A minibinder against a DUF2147 domain protein from Acetobacteraceae

The surface this binder covers is a stretch of β-strands and the loops around them, where aliphatic and aromatic side chains lie among arginines and aspartates. It belongs to a DUF2147 domain-containing protein from Acetobacteraceae. All the structures and binding outcomes here are computed, and none has been measured.

Target sequence: MRVVLVAAVLAWAGAAAGQGMPTGRWLTQDRDAVIAIEPCGTALCGQIVGITLDHPDDPTPVDNMGRPQCGLTIITGAVPDGEAWAMQILDPRNGAAYRARMHVDTQGRLQVRGFIGIPLLGRTQAWTPYAGVLTPDCILPRPSSAVP

Starting binder, 68 residues: QISLFFGLEEFPDSRALYRIARAAYDALLQKARSQGPSALSAEERQEAEELERALRIFEERFRREAEQ

Predicted starting complex, target first:
Amino acid sequence: MRVVLVAAVLAWAGAAAGQGMPTGRWLTQDRDAVIAIEPCGTALCGQIVGITLDHPDDPTPVDNMGRPQCGLTIITGAVPDGEAWAMQILDPRNGAAYRARMHVDTQGRLQVRGFIGIPLLGRTQAWTPYAGVLTPDCILPRPSSAVP
Amino acid sequence: QISLFFGLEEFPDSRALYRIARAAYDALLQKARSQGPSALSAEERQEAEELERALRIFEERFRREAEQ
Repeated sequence: MRVVLVAAVLAWAGAAAGQGMPTGRWLTQDRDAVIAIEPCGTALCGQIVGITLDHPDDPTPVDNMGRPQCGLTIITGAVPDGEAWAMQILDPRNGAAYRARMHVDTQGRLQVRGFIGIPLLGRTQAWTPYAGVLTPDCILPRPSSAVP
Repeated sequence: QISLFFGLEEFPDSRALYRIARAAYDALLQKARSQGPSALSAEERQEAEELERALRIFEERFRREAEQ
């Protein structure tokens, strides 16, 4: 006598993920590094996994403390905050750390804004997905002449 | 050389940014004064601390410029 519950149909009110998770491999705006963003404990972290050398014989870059930039963690503590992710980002050249926010935009780019105090006091970079080769020495292939 | 530059501290024109930072900082102080300091969230407290630091950086620049 009792009608079947239709409540199960409402369980599919999907929370749309934003424009995508910020995980993955990202080429920086100036195309001189690839950052891998992956889970680290309960947050996300980002590490330098690719570096472009200006000249093939140049030494591999080091940070402001003389440590290799290859493998260096520059994004820490990234957690959801509204429609974006809030984290800290490190500039390895001078050791400056910024609070930052990031989100994947409608074009699939990772918008990364570092700031002091409020986001208006900051700068934004757009990072693009990287699908190229990664090697243990971190050296990215030079810009390809593989134009057909 | 990797360029992950977010270097707020070296902006060439600091006066407009100073006014914005001052207004934001003063708004947080006014909120704490009128509603009690516990009215600020942890994020707002961190924001206030960072804004105070930014204001000191700008004020030091203005002093150096006035001494020239």

The binder lays its N-terminal loop across the target's strands, while two helices meet the target loop running from Ile116 to Leu121. Each variant carries one replacement and is compared with the reference, the best design up to that point.

Ala24Leu enlarges a residue in the binder's first helix that only grazes the target's Ile118. The predicted outcome is no real change in binding. The variant has no reliable pose, so I cannot say where the leucine goes.

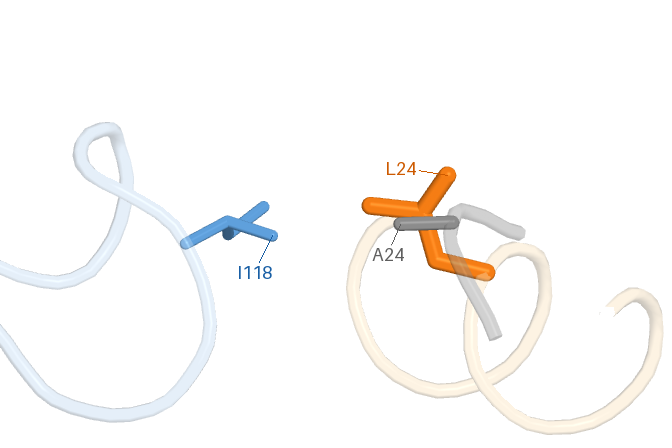
Ala24Leu beside the target's Ile118, with the old side chain in gray, the new one in orange and target residues in blue. The close-ups each come from a single predicted structure, whose polar contacts are dashed; the discussion ignores those that don't recur across predictions.

Glu43Ile removes a second-helix acid that sits near a like charge, the target's Asp81. This variant is predicted to bind about as well as the reference. Its placement is uncertain, and any relief of repulsion brings no evident benefit.

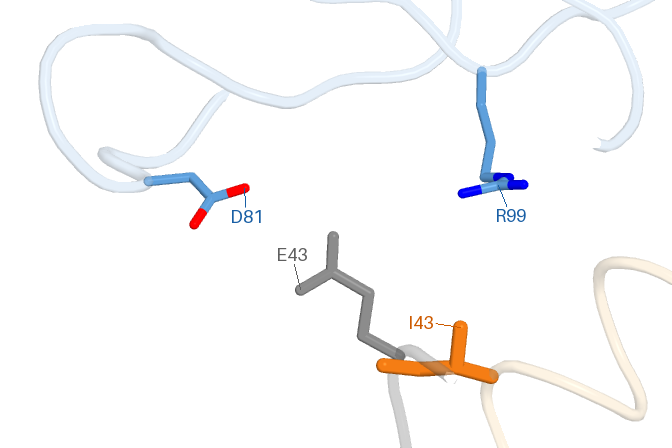
Glu43Ile with the target's Asp81 and Arg99.

Leu17Phe changes a first-helix residue resting against the target's Leu121. Swap it in and the binder is predicted to bind more strongly, so this becomes the reference. The ring keeps the Leu121 contact, the binder's Ile20 now reaches that leucine too, and its Glu10 gains a backbone hydrogen bond to the target's Arg123, though some packing elsewhere is lost. A broader side chain probably covers this hydrophobic loop better.

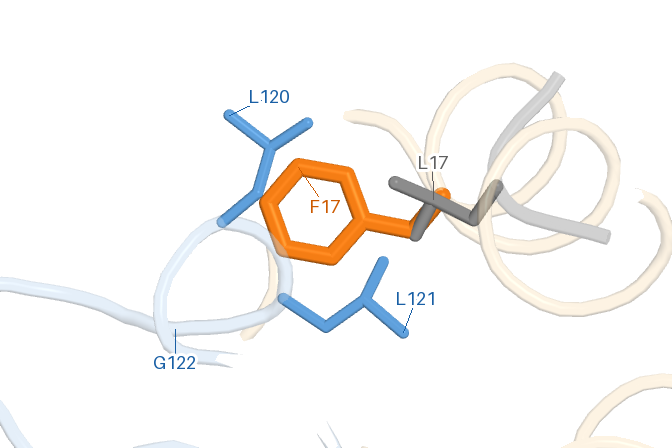
Leu17Phe with the target's Leu120, Leu121 and Gly122.

Ile2Leu alters a residue in the binder's loop that touches the target's Ala33, Ile48 and Gln69. In a word, the prediction is neutral. Leucine lies against the target's Pro92 instead, and the binder's Ser3 loses its hydrogen bond to Asp30. One greasy contact seems to stand in for another.

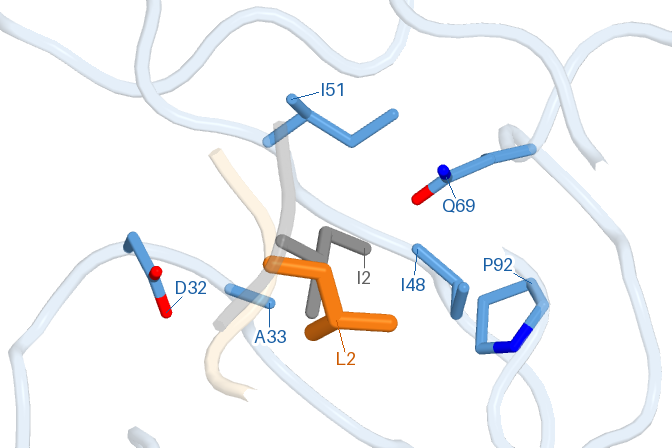
Ile2Leu among the target's Ala33, Ile48, Gln69, Pro92 and nearby residues.

Glu50Asp shortens a second-helix acid that forms a salt bridge with the target's Arg99, hydrogen-bonds to the Gly117 backbone and lies against Ile116 and Gly117. With this replacement, the binder is expected to bind less strongly. No dependable pose emerges, but since the charge is unchanged, I suspect aspartate is too short to serve both arginine and backbone.

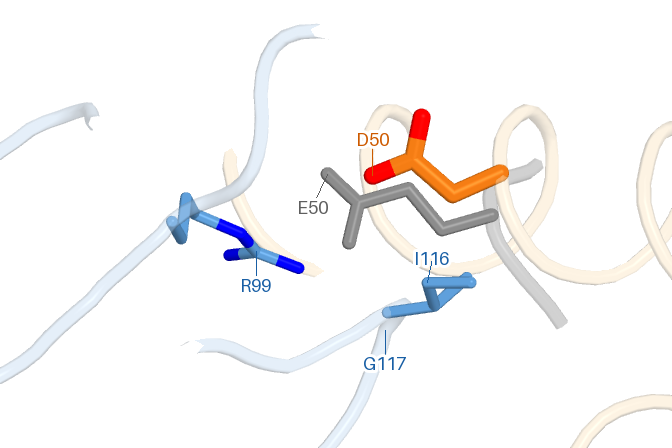
Glu50Asp with the target's Arg99, Ile116 and Gly117.

Phe5Asn replaces an aromatic residue in the binder's loop that leans on the target's Gln125. The computed outcome is a gain in binding, and the replacement joins Phe17 in the reference. Asn5 makes a backbone hydrogen bond to the target's Arg123, while the binder's Leu4 reaches Ile89 and its Gly7 regains a backbone hydrogen bond to Tyr98. A smaller, polar residue may let the loop settle more closely onto the strands.

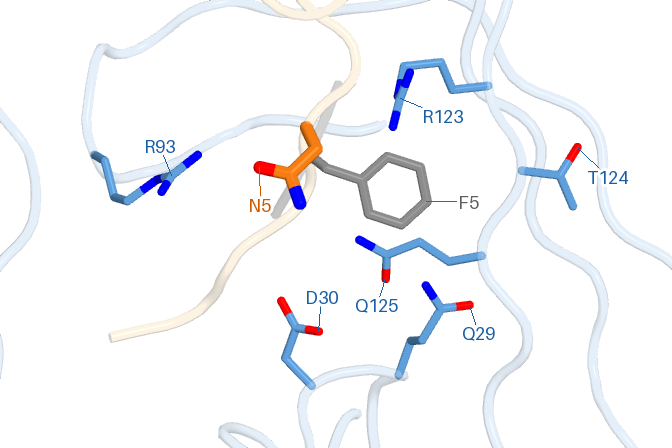
Phe5Asn with the target's Asp30, Arg123, Gln125 and their neighbors.

Gly7Ala adds a methyl group to the loop residue making that backbone bond to the target's Tyr98. This variant is a weaker predicted binder than the reference. The bond survives, although the binder's Glu10 no longer rests against Arg123. The contacts explain little; perhaps the loop needs a conformation that comes more easily to glycine.

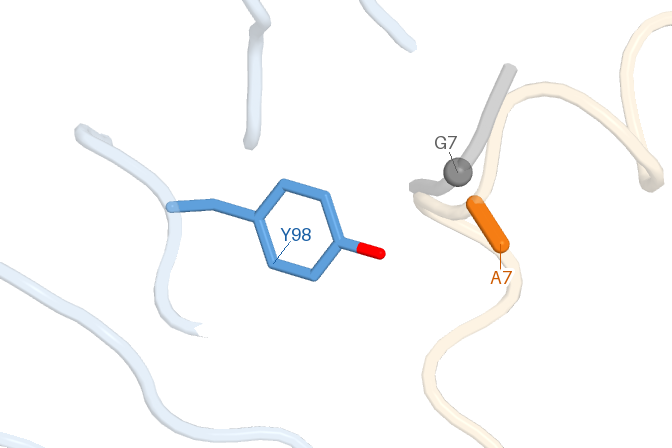
Gly7Ala beside the target's Tyr98.

Ile2Lys puts a charge where isoleucine now touches the target's Ala33 and Pro92 and makes a backbone hydrogen bond to Arg93. Make this swap and predicted binding weakens. Lysine merely brushes the target's Asp32, and the binder's neighboring Gln1 and Leu4 lose or exchange contacts. Given that leucine is tolerated, the position appears to want a nonpolar side chain.

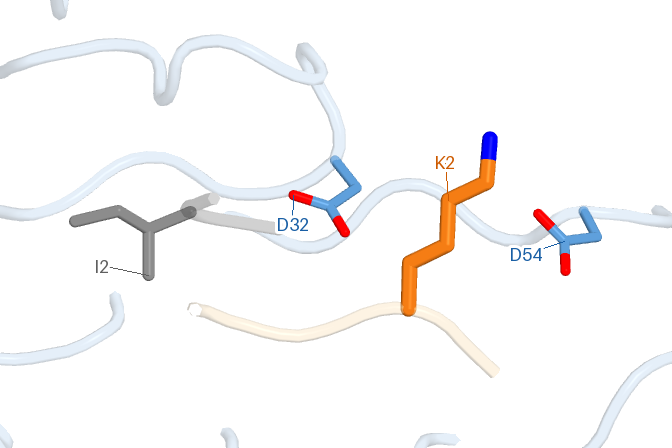
Ile2Lys with the target's Asp32 and Asp54, the old binder laid onto the new pose.

Glu50His puts an imidazole in place of the acid that links the target's Arg99 and Gly117. The prediction, in short, is much worse. The complex cannot be modelled with confidence, but histidine has no negative charge to offer the arginine and lacks glutamate's flexible reach.

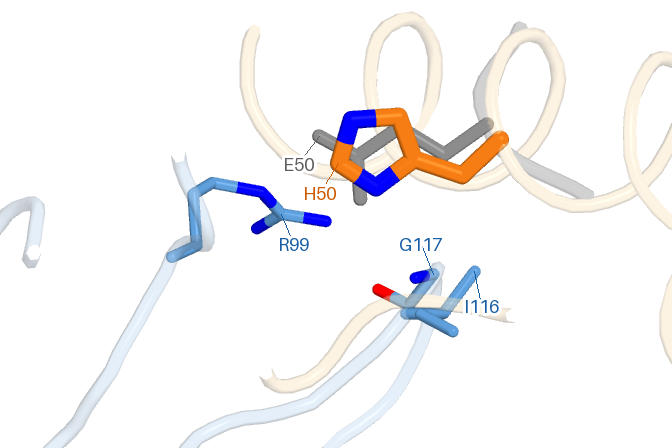
Glu50His with the target's Arg99, Ile116 and Gly117, the variant laid onto the earlier design's pose.

Phe6Leu trims a ring in the binder's loop that nestles among the target's Ile89, Tyr98, Gly114 and Arg123. Carrying leucine here, the binder is predicted to bind far less strongly. It still touches Tyr98 and Gly114 but misses Ile89 and Arg123, and the binder's Ile2 loses its backbone bond to Arg93. Hydrophobicity alone seems insufficient: the site probably needs the ring's size and flat shape.

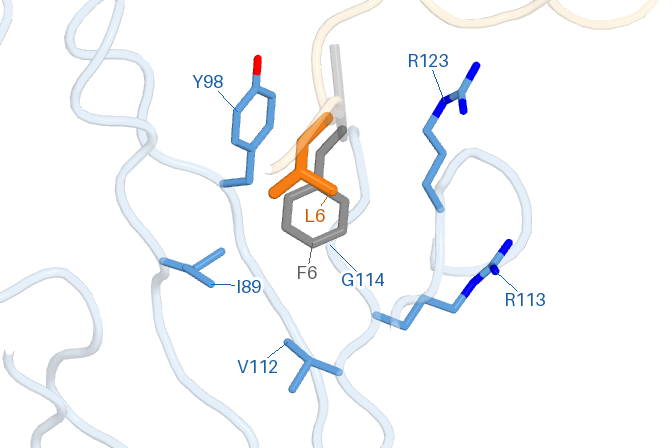
Phe6Leu among the target's Ile89, Tyr98, Gly114, Arg123 and adjoining residues.

Glu50Lys reverses the charge of the binder residue paired with the target's Arg99 and bonded to Gly117. The predicted result is a large loss of binding. There is no trustworthy pose to inspect, but lysine would be expected to repel the arginine and cannot accept a hydrogen bond from the backbone.

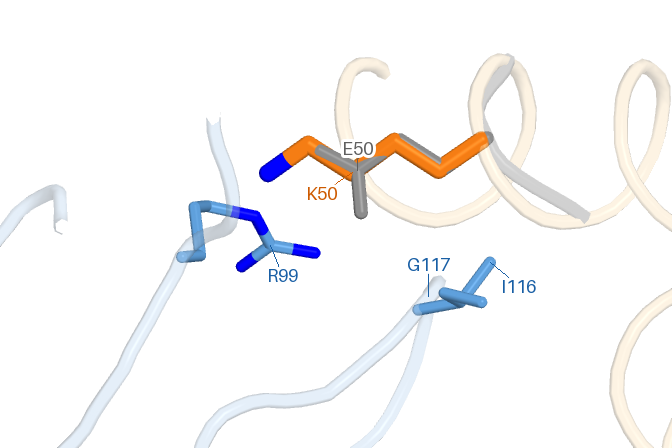
Glu50Lys with the target's Arg99, Ile116 and Gly117, the variant laid onto the earlier design's pose.

Phe6Gly removes the whole side chain from its seat between the target's Ile89, Tyr98, Gly114 and Arg123. Against the reference, this is a far weaker predicted binder. Its position on the target is poorly defined. Together with the leucine variant, this suggests that the ring anchors the binder's loop.

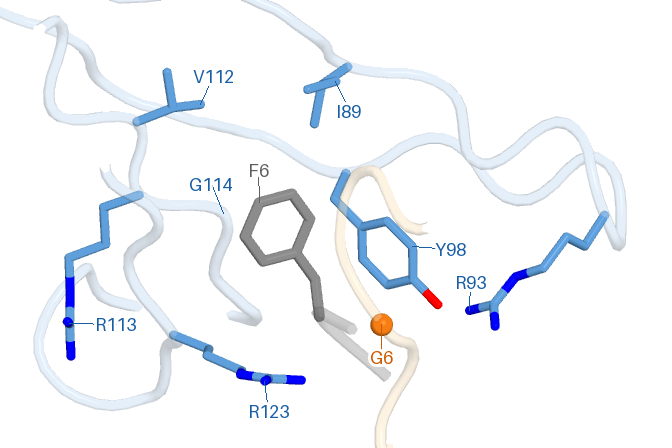
Phe6Gly with the target's Ile89, Tyr98, Gly114, Arg123 and surrounding residues.

Glu47Asp shortens a second-helix residue lying against the target's Gly117. Put it in and the binder ends up weaker in the prediction. Yet aspartate forms a salt bridge with the target's Arg99, and the binder's Asn5 gains a hydrogen bond to Asp30. These contacts do not explain the loss, though aspartate's poorer fit to a helix may contribute.

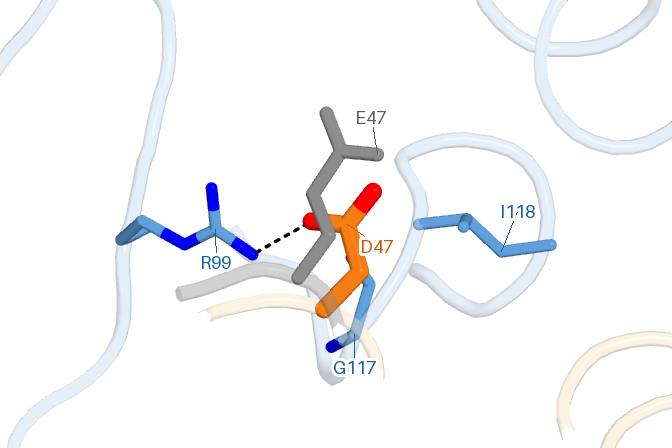
Glu47Asp with the target's Arg99, Gly117 and Ile118.

Glu47Met exchanges the same glutamate, next to the target's Gly117, for an uncharged chain of similar length. I would sum up the computed effect as neutral. Methionine only skims the target's Arg99, Gly117 and Ile118. Charge seems dispensable here, and a long, helix-friendly side chain may be all that is needed.

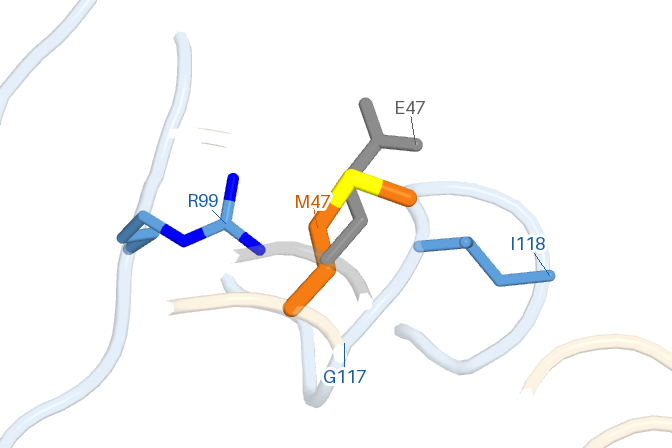
Glu47Met with the target's Arg99, Gly117 and Ile118.

Phe58Leu changes a second-helix residue that has no consistent contact with the target. Bearing this replacement, the binder is predicted to bind far more strongly, and it becomes the reference, retaining Asn5 and Phe17. Leucine makes no lasting contact either, so the interface offers no explanation. It might improve how the binder's helices fit together, but that is conjecture.

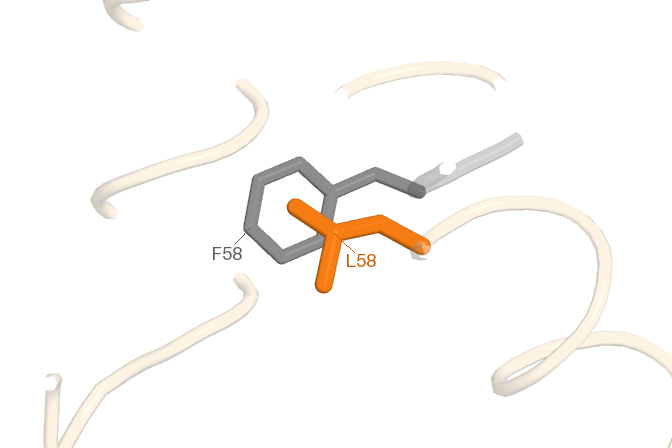
Phe58Leu, with no target residue close enough to be drawn.

Ile20Val takes a carbon off a first-helix residue touching the target's Leu120 and Leu121. The modelled outcome is essentially unchanged binding. Valine touches both leucines as well, so the smaller branched side chain appears sufficient.

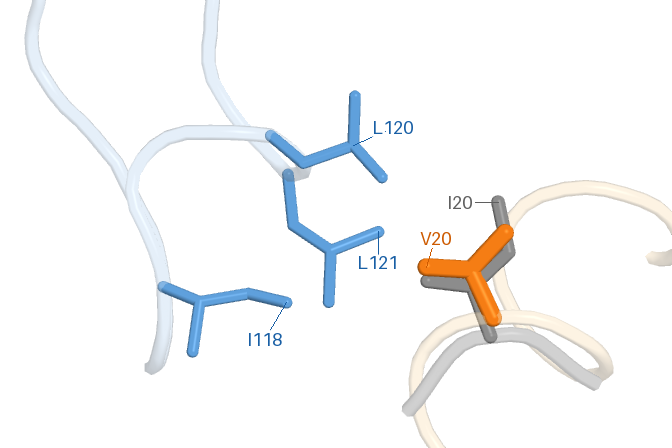
Ile20Val with the target's Ile118, Leu120 and Leu121.

Gln1Gly strips the side chain from the binder's N-terminal residue, which hydrogen-bonds to the target's Gln69, lies against Arg93 and pairs backbone to backbone with Thr52. As a variant of the reference, it is predicted to be about equally effective. Glycine keeps the Thr52 bond, and the backbone of the binder's Ile2 picks up Gln69, which may be why the side chain is not missed.

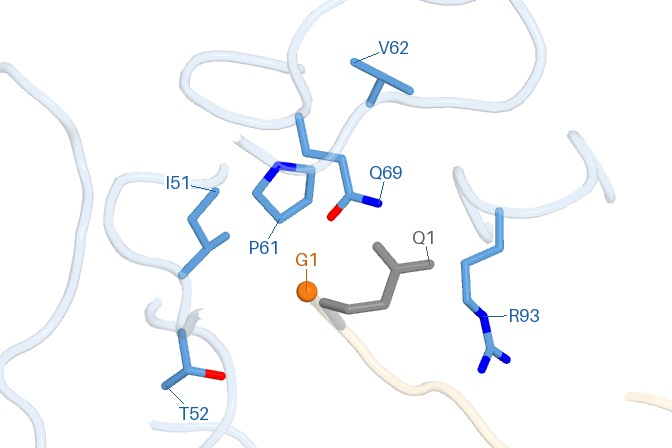
Gln1Gly with the target's Thr52, Gln69, Arg93 and nearby residues.

Leu4Ser puts a small polar residue where the binder's loop rests on the target's Ile89 and Asp91 and makes a backbone hydrogen bond to Gln125. Swap in serine and the expected binding is weaker. It touches and hydrogen-bonds to Asp91, and its backbone bonds to Arg93 instead, but the Ile89 contact is gone. The new polar bonds apparently do not repay the lost hydrophobic burial.

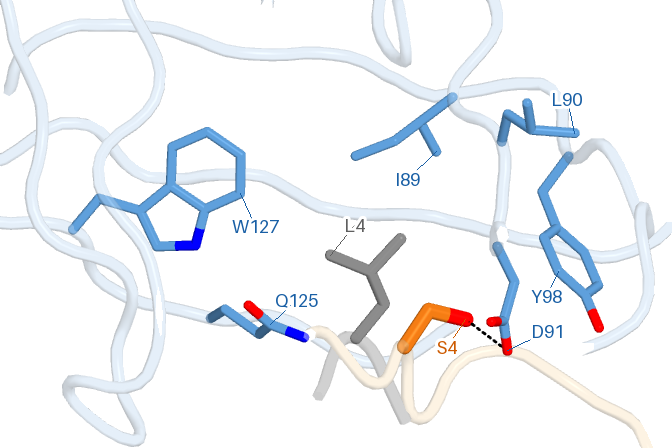
Leu4Ser with the target's Ile89, Asp91, Gln125 and neighboring residues.

Glu10Asp shortens a loop residue that lies along the target's Arg123 and makes a backbone hydrogen bond to it. The predicted effect is, in a word, neutral. Aspartate gives up the packing but keeps the bond, suggesting that side-chain length matters little here.

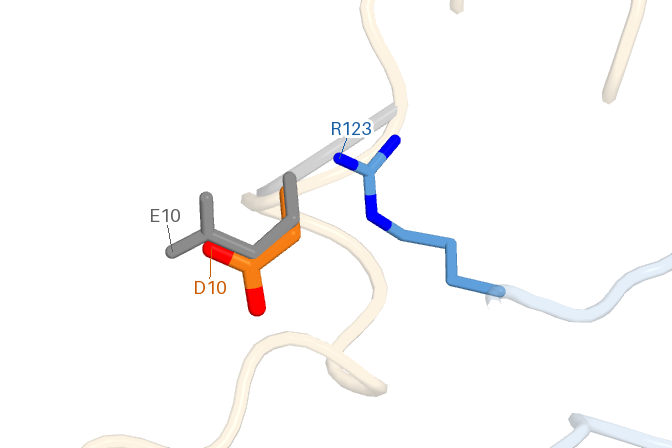
Glu10Asp beside the target's Arg123.

The best design overall carries Phe5Asn, Leu17Phe and Phe58Leu. It is predicted to bind far better than the starting design, and its interface is modelled with confidence.

Final binder: QISLNFGLEEFPDSRAFYRIARAAYDALLQKARSQGPSALSAEERQEAEELERALRILEERFRREAEQ

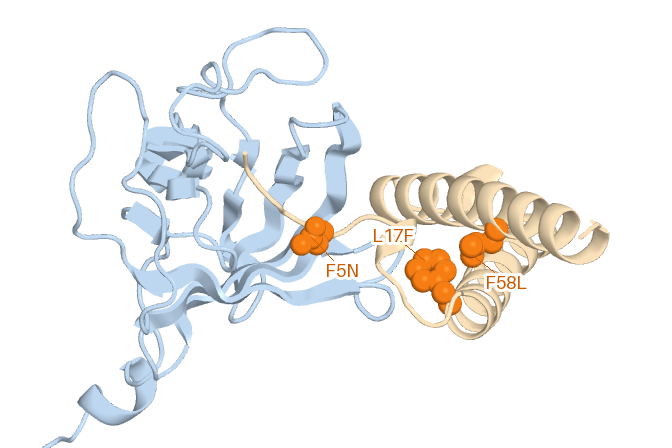
The final complex, with the target in pale blue, the binder in pale orange and the side chains that differ from the start as orange spheres.

The predictions favor a binder with two firm holds on this target. One is phenylalanine at binder position 6, seated among the target's Ile89, Tyr98, Gly114 and Arg123. The other is glutamate at position 50, spanning the target's Arg99 and the Gly117 backbone. Avoid shrinking the ring, and avoid shortening, neutralizing or reversing the acid.

Around these, the models prefer nonpolar side chains at binder positions 2 and 4 over lysine and serine respectively, asparagine over phenylalanine at 5, and glycine at 7. The target's Leu120 and Leu121 are best met with hydrophobic residues, phenylalanine at binder position 17 and isoleucine or valine at 20. Away from the interface, leucine is strongly favored over phenylalanine at 58.

Binder positions 1, 10, 24 and 43 tolerate the replacements tried, although Glu43, tested only on the starting design, forms salt bridges with the target's Arg99 and Arg101 in the final model. Position 47 accepts glutamate or methionine, but aspartate is best avoided there: even with a new salt bridge, it lowers predicted binding.